Fitting a minibinder to the strands of a CARDB domain

How does a small helical protein hold on to a surface made mostly of β-strands? The site here, on a CARDB domain-containing protein from Methanocella paludicola, mixes oily side chains with polar ones across several strands and adjoining loops. A binder has to cover the nonpolar groups without depriving the polar ones of hydrogen-bond partners. All structures and all shifts in binding described here are computed, and none has been checked by measurement.

Target sequence: MPVSIKLTNMLLHVSLILSAVPPGPAVKAEIVDSGTDKDAYKVGDKATVRISIKNTGDRDITKVEVRAAIEKEFLGNFVKVMSDHIQVPIYRIRPGETETYKQTATIPNFPGKYRVGTRVIANGQEIGEFQKTIEVTR

Starting binder, 63 residues: QNPFNRDPEEFIRRAVQQHAPHIRRLLAQGHRFTPAQLAEIRRVAELGLDDPREALREVEAQQ

Backbone model:
Amino acid sequence: MPVSIKLTNMLLHVSLILSAVPPGPAVKAEIVDSGTDKDAYKVGDKATVRISIKNTGDRDITKVEVRAAIEKEFLGNFVKVMSDHIQVPIYRIRPGETETYKQTATIPNFPGKYRVGTRVIANGQEIGEFQKTIEVTR
Amino acid sequence: QNPFNRDPEEFIRRAVQQHAPHIRRLLAQGHRFTPAQLAEIRRVAELGLDDPREALREVEAQQ
């Protein structure tokens, strides 16, 4: 049997073994608190968004990201007016631990009904999302 | 970083710009705007940006 055939069969067998290895355990985490400090704001108010993440698994969470979207009600529909992808400055959540992210912003002079939406990603895995409707008046 | 807080004038400009395509989409679908909806469009157009002003003129020409 030629050496090239034996090597090819070995590489195929190793590839099948590697592809059969299950991925490592996915992170398990929960959003245990989320929202804003108020349901309604005046233009110029400070608003605080908070997200608390509990590691319910047995692996460290070492990277937390959010995909944020801001929508505004207009003509009977919510229109996406802003979105962003943010790496959150939480660098480790050990199993059983909870970490909280807060962000404070000044409410801009554009009154209306807003829907703030957030998808939370831990170690590349989406773990949850929330939405909050807020009112902004002059 | 929070998109609301970095540059509030830029946030308003980008947000207002997103209103014009929505108005035009409804016009293309044959939507008839109520007086309350027209007032809502006018309030956005009063923010002084060209795209919403142009969209309002298109609405008024077709209504």

The binder meets the target with an N-terminal loop, two helices and the loop between them. Each variant is made from, and compared with, the best design so far, called the incumbent.

L26I changes a helix 1 leucine that rests against target L75. With L26I, the binder is expected to bind much less tightly. No reliable bound structure emerges, so the reason is uncertain, but isoleucine branches closer to the backbone and may fit this helical position poorly. The starting design remains the incumbent.

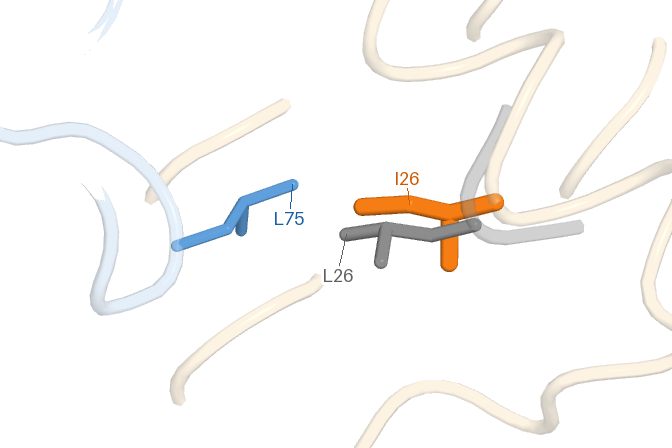
L26I beside target L75, with the old side chain in gray, the new one in orange and target residues in blue. Here and below, any dashes link polar atoms that lie close in one sampled model; the text follows the consensus of the predictions, so the two can differ.

N5F/E40L replaces a loop asparagine touching target A105 and a helix 2 glutamate that lies against target F74 and L75 and hydrogen-bonds to the L75 backbone. Bearing these substitutions, the binder is predicted to bind far less strongly. Its placement is uncertain. Leucine cannot make the glutamate's hydrogen bond, a plausible cost, though N5F may contribute. Both are dropped.

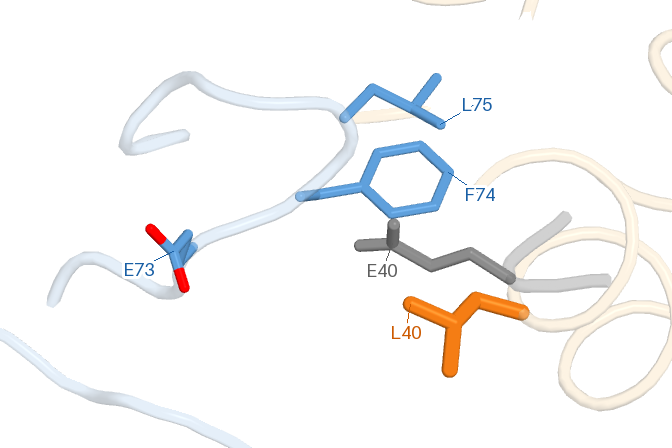
E40L near target E73, F74 and L75, with the variant laid onto the earlier design's pose.

R6M changes a loop arginine that has no steady contact with the target. Modelled against the target, this variant shows a large gain in affinity. M6 settles against target M82, and the loop rearranges: binder N2 reaches target I86 and Y101, and the backbone of binder Q1 bonds to target D84. Binder F4 leaves target P108 and now sits among target V49, A68, I70, I86, Q103, V116 and T118. The new nonpolar contact probably helps seat the whole loop. R6M becomes the incumbent.

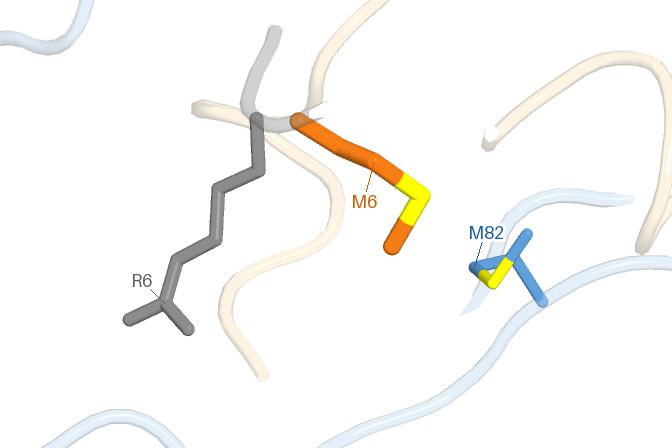
R6M beside target M82.

A15W changes a helix 1 alanine touching target V81 and F110. According to the prediction, it binds far worse than the incumbent. No dependable pose is found. The helix likely passes too close to the target here to admit an indole ring, so alanine stays.

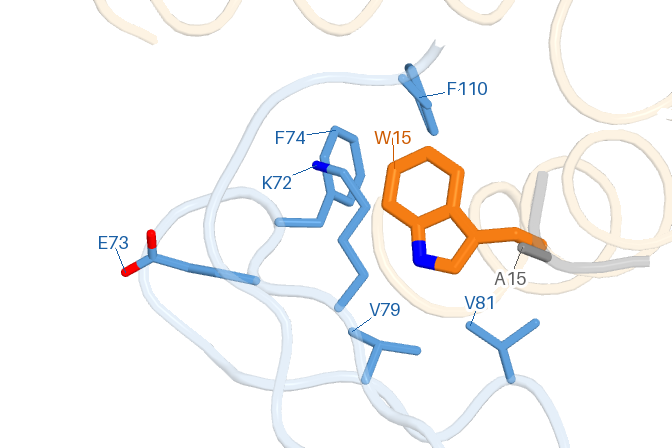
A15W among target residues including F74, V79, V81 and F110.

F4N replaces the phenylalanine lodged in the largely nonpolar pocket around target V49, I70, I86 and V116. Predicted binding deteriorates sharply. N4 hydrogen-bonds to target D84 but gives up the pocket, and binder Q1 and N2 lose their contacts too. An added polar bond apparently cannot repay the loss of a buried ring. F4 is kept.

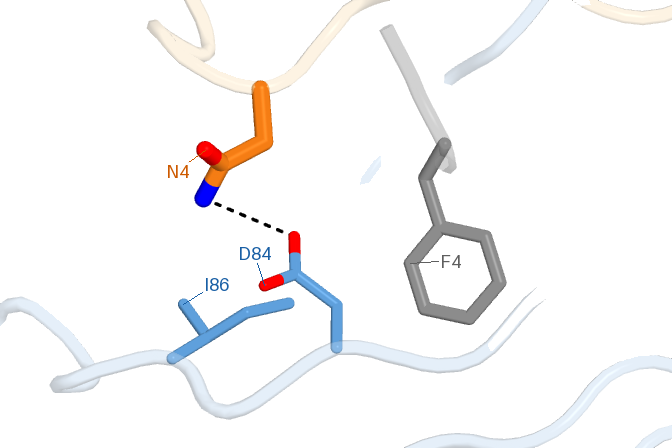
F4N near target D84 and I86, with the old binder laid onto the new pose.

P3I/H22Y changes a loop proline touching target A68, I70, M82 and I86, and a helix 1 histidine touching target F74, L75 and V79. The modelled grip tightens. I3 lies along target A68 to I70 and M82 to D84, with a backbone hydrogen bond to D84, while binder Q1 loses its own. Y22 retains the histidine's contacts and adds a hydrogen bond to target N77. Unlike proline, isoleucine has a backbone NH to offer a strand, and tyrosine reaches farther than histidine. Either could explain the gain, and both join the incumbent.

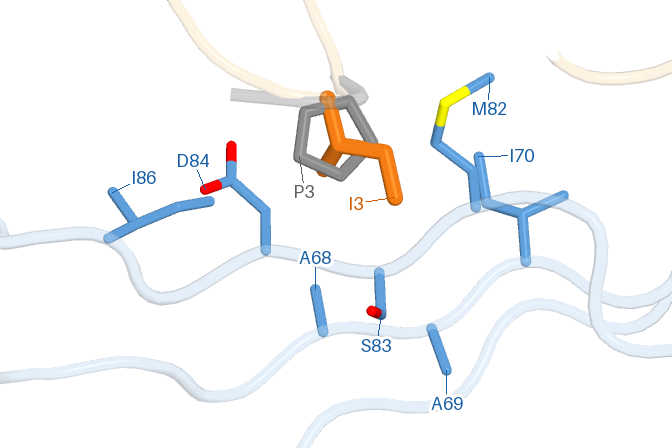
P3I beside target A68 to I70, M82 to D84 and I86.

V44Y changes a helix 2 valine in contact with target F74. With V44Y, the binder is expected to bind much less tightly. Y44 keeps F74, reaches target F110 and hydrogen-bonds to target K72, so the contacts alone do not explain the loss. The ring's bulk may strain the fit of the helices. V44 stays.

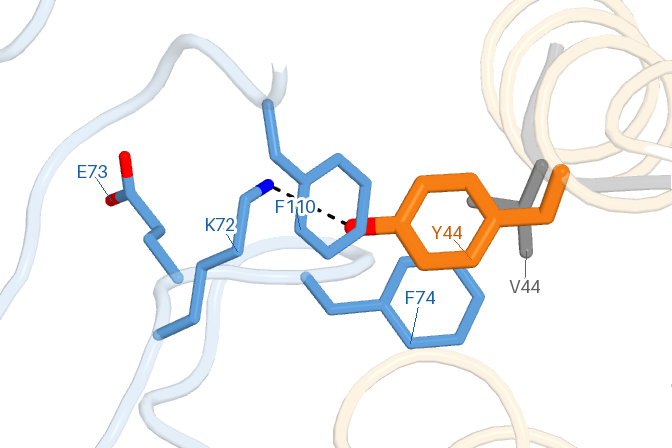
V44Y near target K72, E73, F74 and F110.

F4M/F11Y/Y22R alters three binder aromatics: F4 in its pocket, F11 against target I70, M82, P108 and Y114, and Y22 over target F74, L75 and V79. The binder bearing these substitutions is predicted to bind far less strongly. It has no trustworthy pose. Losing two rings and adding a hydroxyl to the third could each disturb nonpolar packing, and their effects cannot be separated. None is retained.

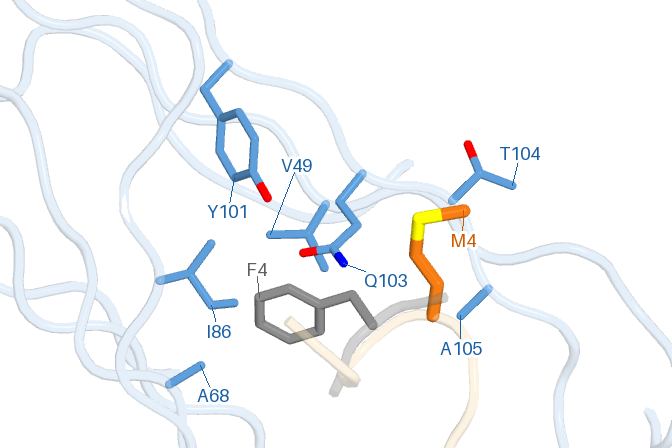
F4M among target residues including V49, A68, I86, Y101 and Q103.

M6I/Q18K changes the methionine on target M82 and a helix 1 glutamine on target V81. The computed result is a loss in affinity. Both new residues keep those partners, and binder F4 slips off target T118. The cause is unclear: isoleucine may seat the loop differently, or lysine may be unwelcome near target K80. The incumbent stands.

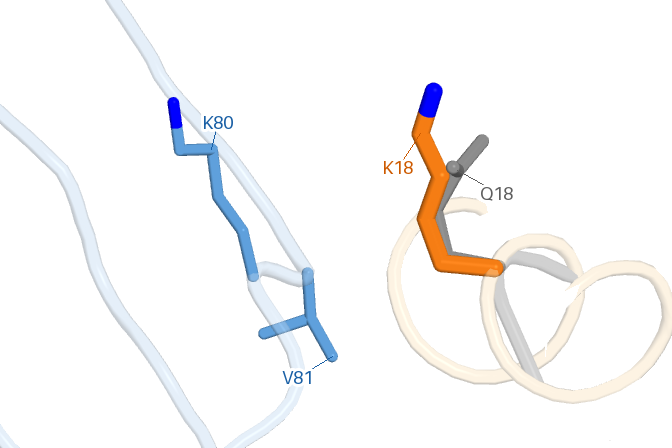
Q18K beside target K80 and V81.

P8H/H19V/Y22S changes three helix 1 residues. P8 touches target T106 and P108, H19 touches target F74 and F110, and Y22 covers target F74, L75 and V79 while bonding to N77. According to the prediction, this variant binds about as well as the incumbent. H8 adds a hydrogen bond to the target T106 backbone, V19 touches target F74 and V79, and S22 keeps only F74. Gains may offset losses, or Y22 may matter less than its contacts suggest. The changes are not adopted.

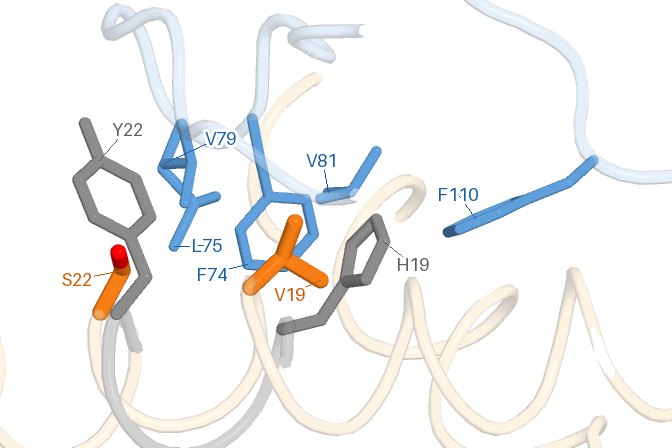
Y22S and H19V near target F74, L75, V79, V81 and F110, with the old binder laid onto the new pose.

E40W replaces the glutamate that touches target F74 and L75 and bonds to the L75 backbone. Predicted binding falls steeply. W40 lies against target F74 and F110, but the hydrogen bond is gone, binder I41 leaves target L75 and binder V44 leaves target F74. Binder R43 also ends up near target R138, a like charge. Helix 2 seems to shift once its polar tether is removed. E40 stays.

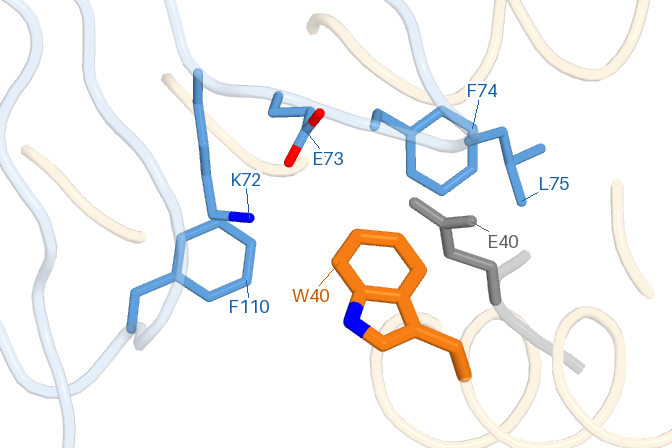
E40W among target K72, E73, F74, L75 and F110.

F11K changes the ring that spans target I70, M82, P108 and Y114. The modelled grip loosens greatly. K11 only grazes target V81, and binder F4 loses target V49 and V116. A charged chain is presumably a poor cover for this hydrophobic patch, and the disturbance appears to spread to the loop. The variant is discarded.

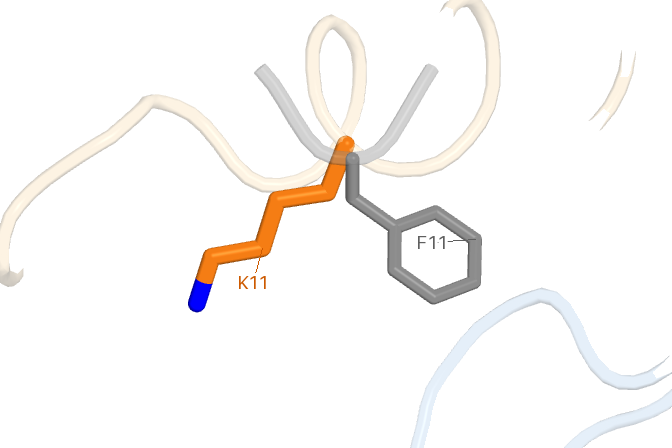
F11K, with the old binder laid onto the new pose and no target residue close enough to be drawn.

I23M/E40W/V44L changes three binder residues that all touch target F74, including the glutamate bonded to target L75. With these changes, the binder is expected to bind much less tightly. M23 stays on F74, W40 touches target K72, F74 and F110, and L44 moves to F110. The missing hydrogen bond and the R43 repulsion recur. E40W alone produces a large predicted loss, so little can be said of the other two. All are dropped.

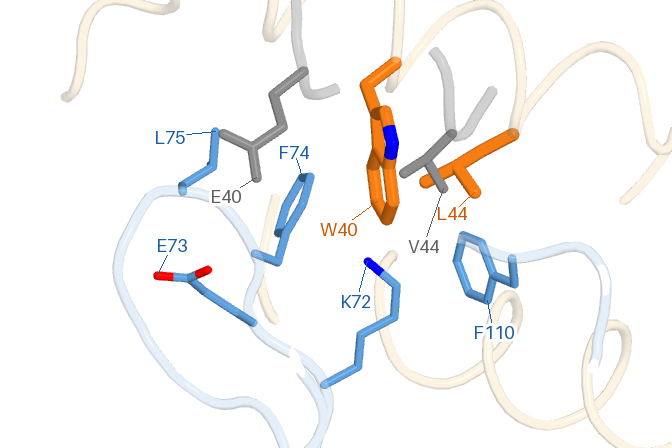
E40W and V44L near target K72, E73, F74, L75 and F110.

F11L puts an aliphatic side chain in place of the ring on target I70, M82, P108 and Y114. Bearing F11L, the binder is predicted to bind less strongly. L11 reaches only M82. The loss is milder than with lysine, which suggests that nonpolar character helps but that spanning the patch takes the breadth of a ring. F11 is kept.

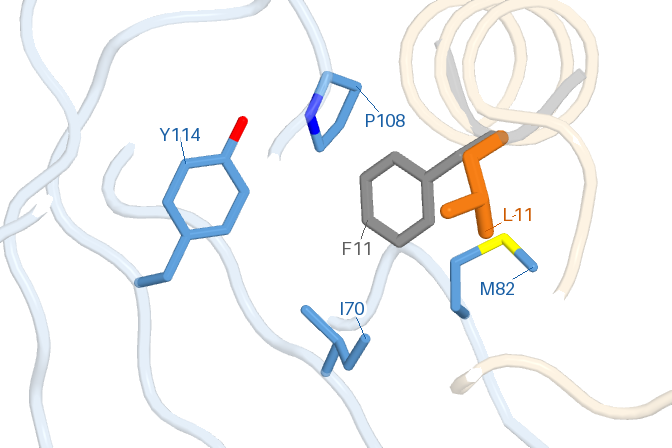
F11L among target I70, M82, P108 and Y114.

I12V/V16L/I23T changes helix 1 where I12 touches target P108 and N109, V16 touches target F110, and I23 touches target F74. Modelled against the target, the variant shows a gain in affinity. V12 keeps its predecessor's partners and adds F110, L16 stays on F110, and T23 just brushes target L75. Binder H19 and L26 pick up L75, and binder F4 regains target I70. Redistributing bulk may let the helix settle better, although no single change can be credited. This variant is the new incumbent.

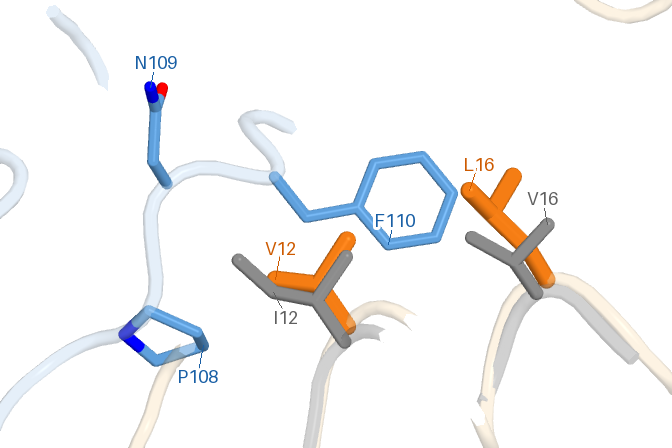
I12V and V16L beside target P108, N109 and F110.

V12I/Q18N/H19Y changes V12 on target P108 to F110, Q18 on target V81, and H19 on target F74 and L75. According to the prediction, it binds far worse than the incumbent. I12 keeps the same partners, N18 adds a hydrogen bond to the V81 backbone, and Y19 keeps F74 but loses L75. Such modest differences do not account for so large a drop. The incumbent is unchanged.

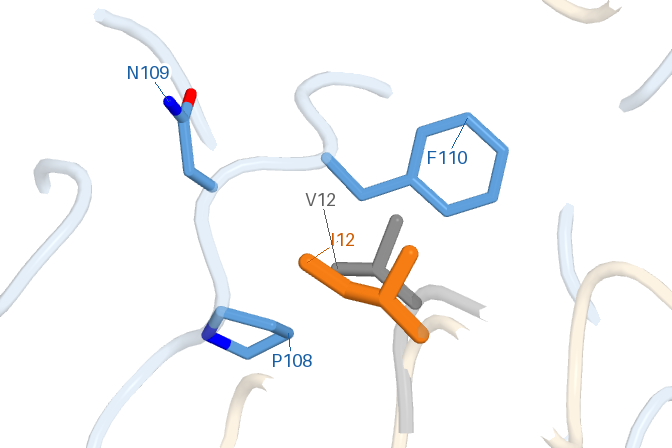
V12I beside target P108, N109 and F110.

P8L changes the helix 1 proline touching target T106 and P108. Predicted binding holds roughly steady. L8 touches the same residues, with small shifts in the binder's N-terminal loop. Together with the earlier histidine, this suggests a tolerant position. P8 remains.

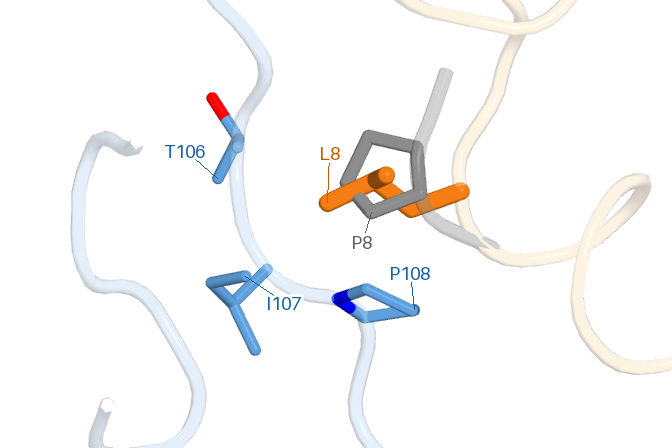
P8L beside target T106, I107 and P108.

E40K reverses the charge of the glutamate that lies against target F74 and bonds to the target L75 backbone. The predicted grip loosens greatly. No convincing complex forms. Lysine cannot accept a hydrogen bond, and neither can the leucine or tryptophan side chains tried here, so the acceptor is probably what matters. E40 is kept.

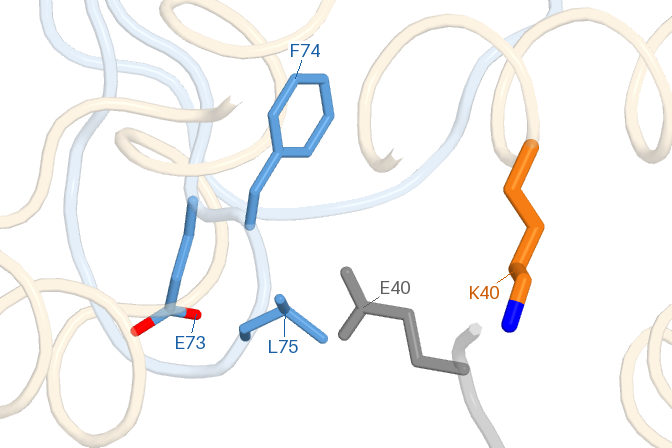
E40K near target E73, F74 and L75, with the variant laid onto the earlier design's pose.

N2M/F4W/V12W changes N2 on target I86, F4 in its pocket, and V12 on target P108 to F110. With these changes, the binder is expected to bind less tightly. M2 makes a backbone hydrogen bond to target D84. W4 bonds to target Y101 but loses target V116, and W12 bonds to the target N109 backbone but loses P108. The larger rings may sit less snugly despite their new bonds, though the three effects are entangled. None is carried forward.

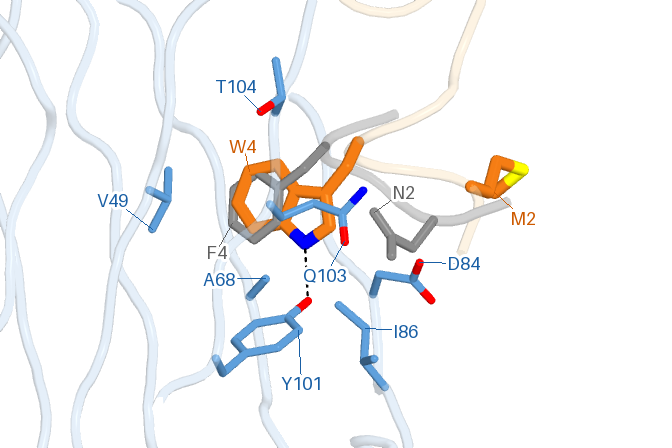
F4W and N2M among target residues including V49, D84, I86, Y101 and Q103.

The best design overall is P3I/R6M/I12V/V16L/H22Y/I23T. It is predicted to bind far better than the starting binder, and its interface is modelled with confidence.

Final binder: QNIFNMDPEEFVRRALQQHAPYTRRLLAQGHRFTPAQLAEIRRVAELGLDDPREALREVEAQQ

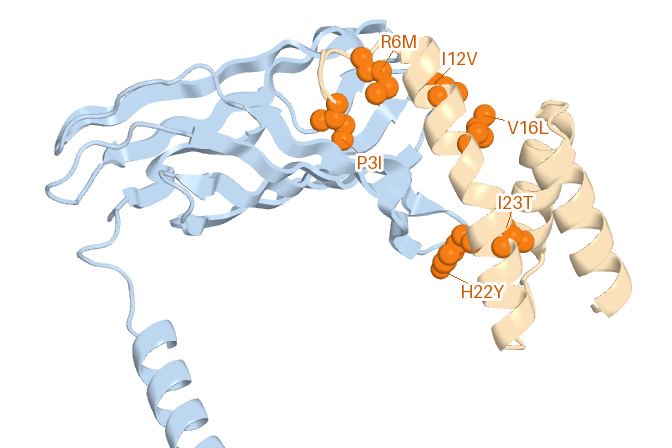
The whole final complex, with the target in pale blue, the binder in pale orange and side chains that differ from the start as orange spheres.

The predictions favor a binder anchored by two phenylalanines: F4 in the pocket lined by target V49, A68, I70, I86 and V116, and F11 across target I70, M82, P108 and Y114. They favor methionine at binder position 6, against target M82, and glutamate at 40, hydrogen-bonded to the target L75 backbone. Elsewhere on the binder they prefer a small alanine at 15, a compact valine at 44 and leucine at 26. I3 along the strands, Y22 beside target N77, and V12, L16 and T23 on helix 1 are supported only in their combinations, while position 8 appears permissive.

The computed results argue against polar or smaller replacements for the two anchoring rings, large aromatics at binder positions 15 and 44, and loss of the acceptor at 40. On this target, an extra hydrogen bond repeatedly fails to improve predicted binding when the packing around it changes.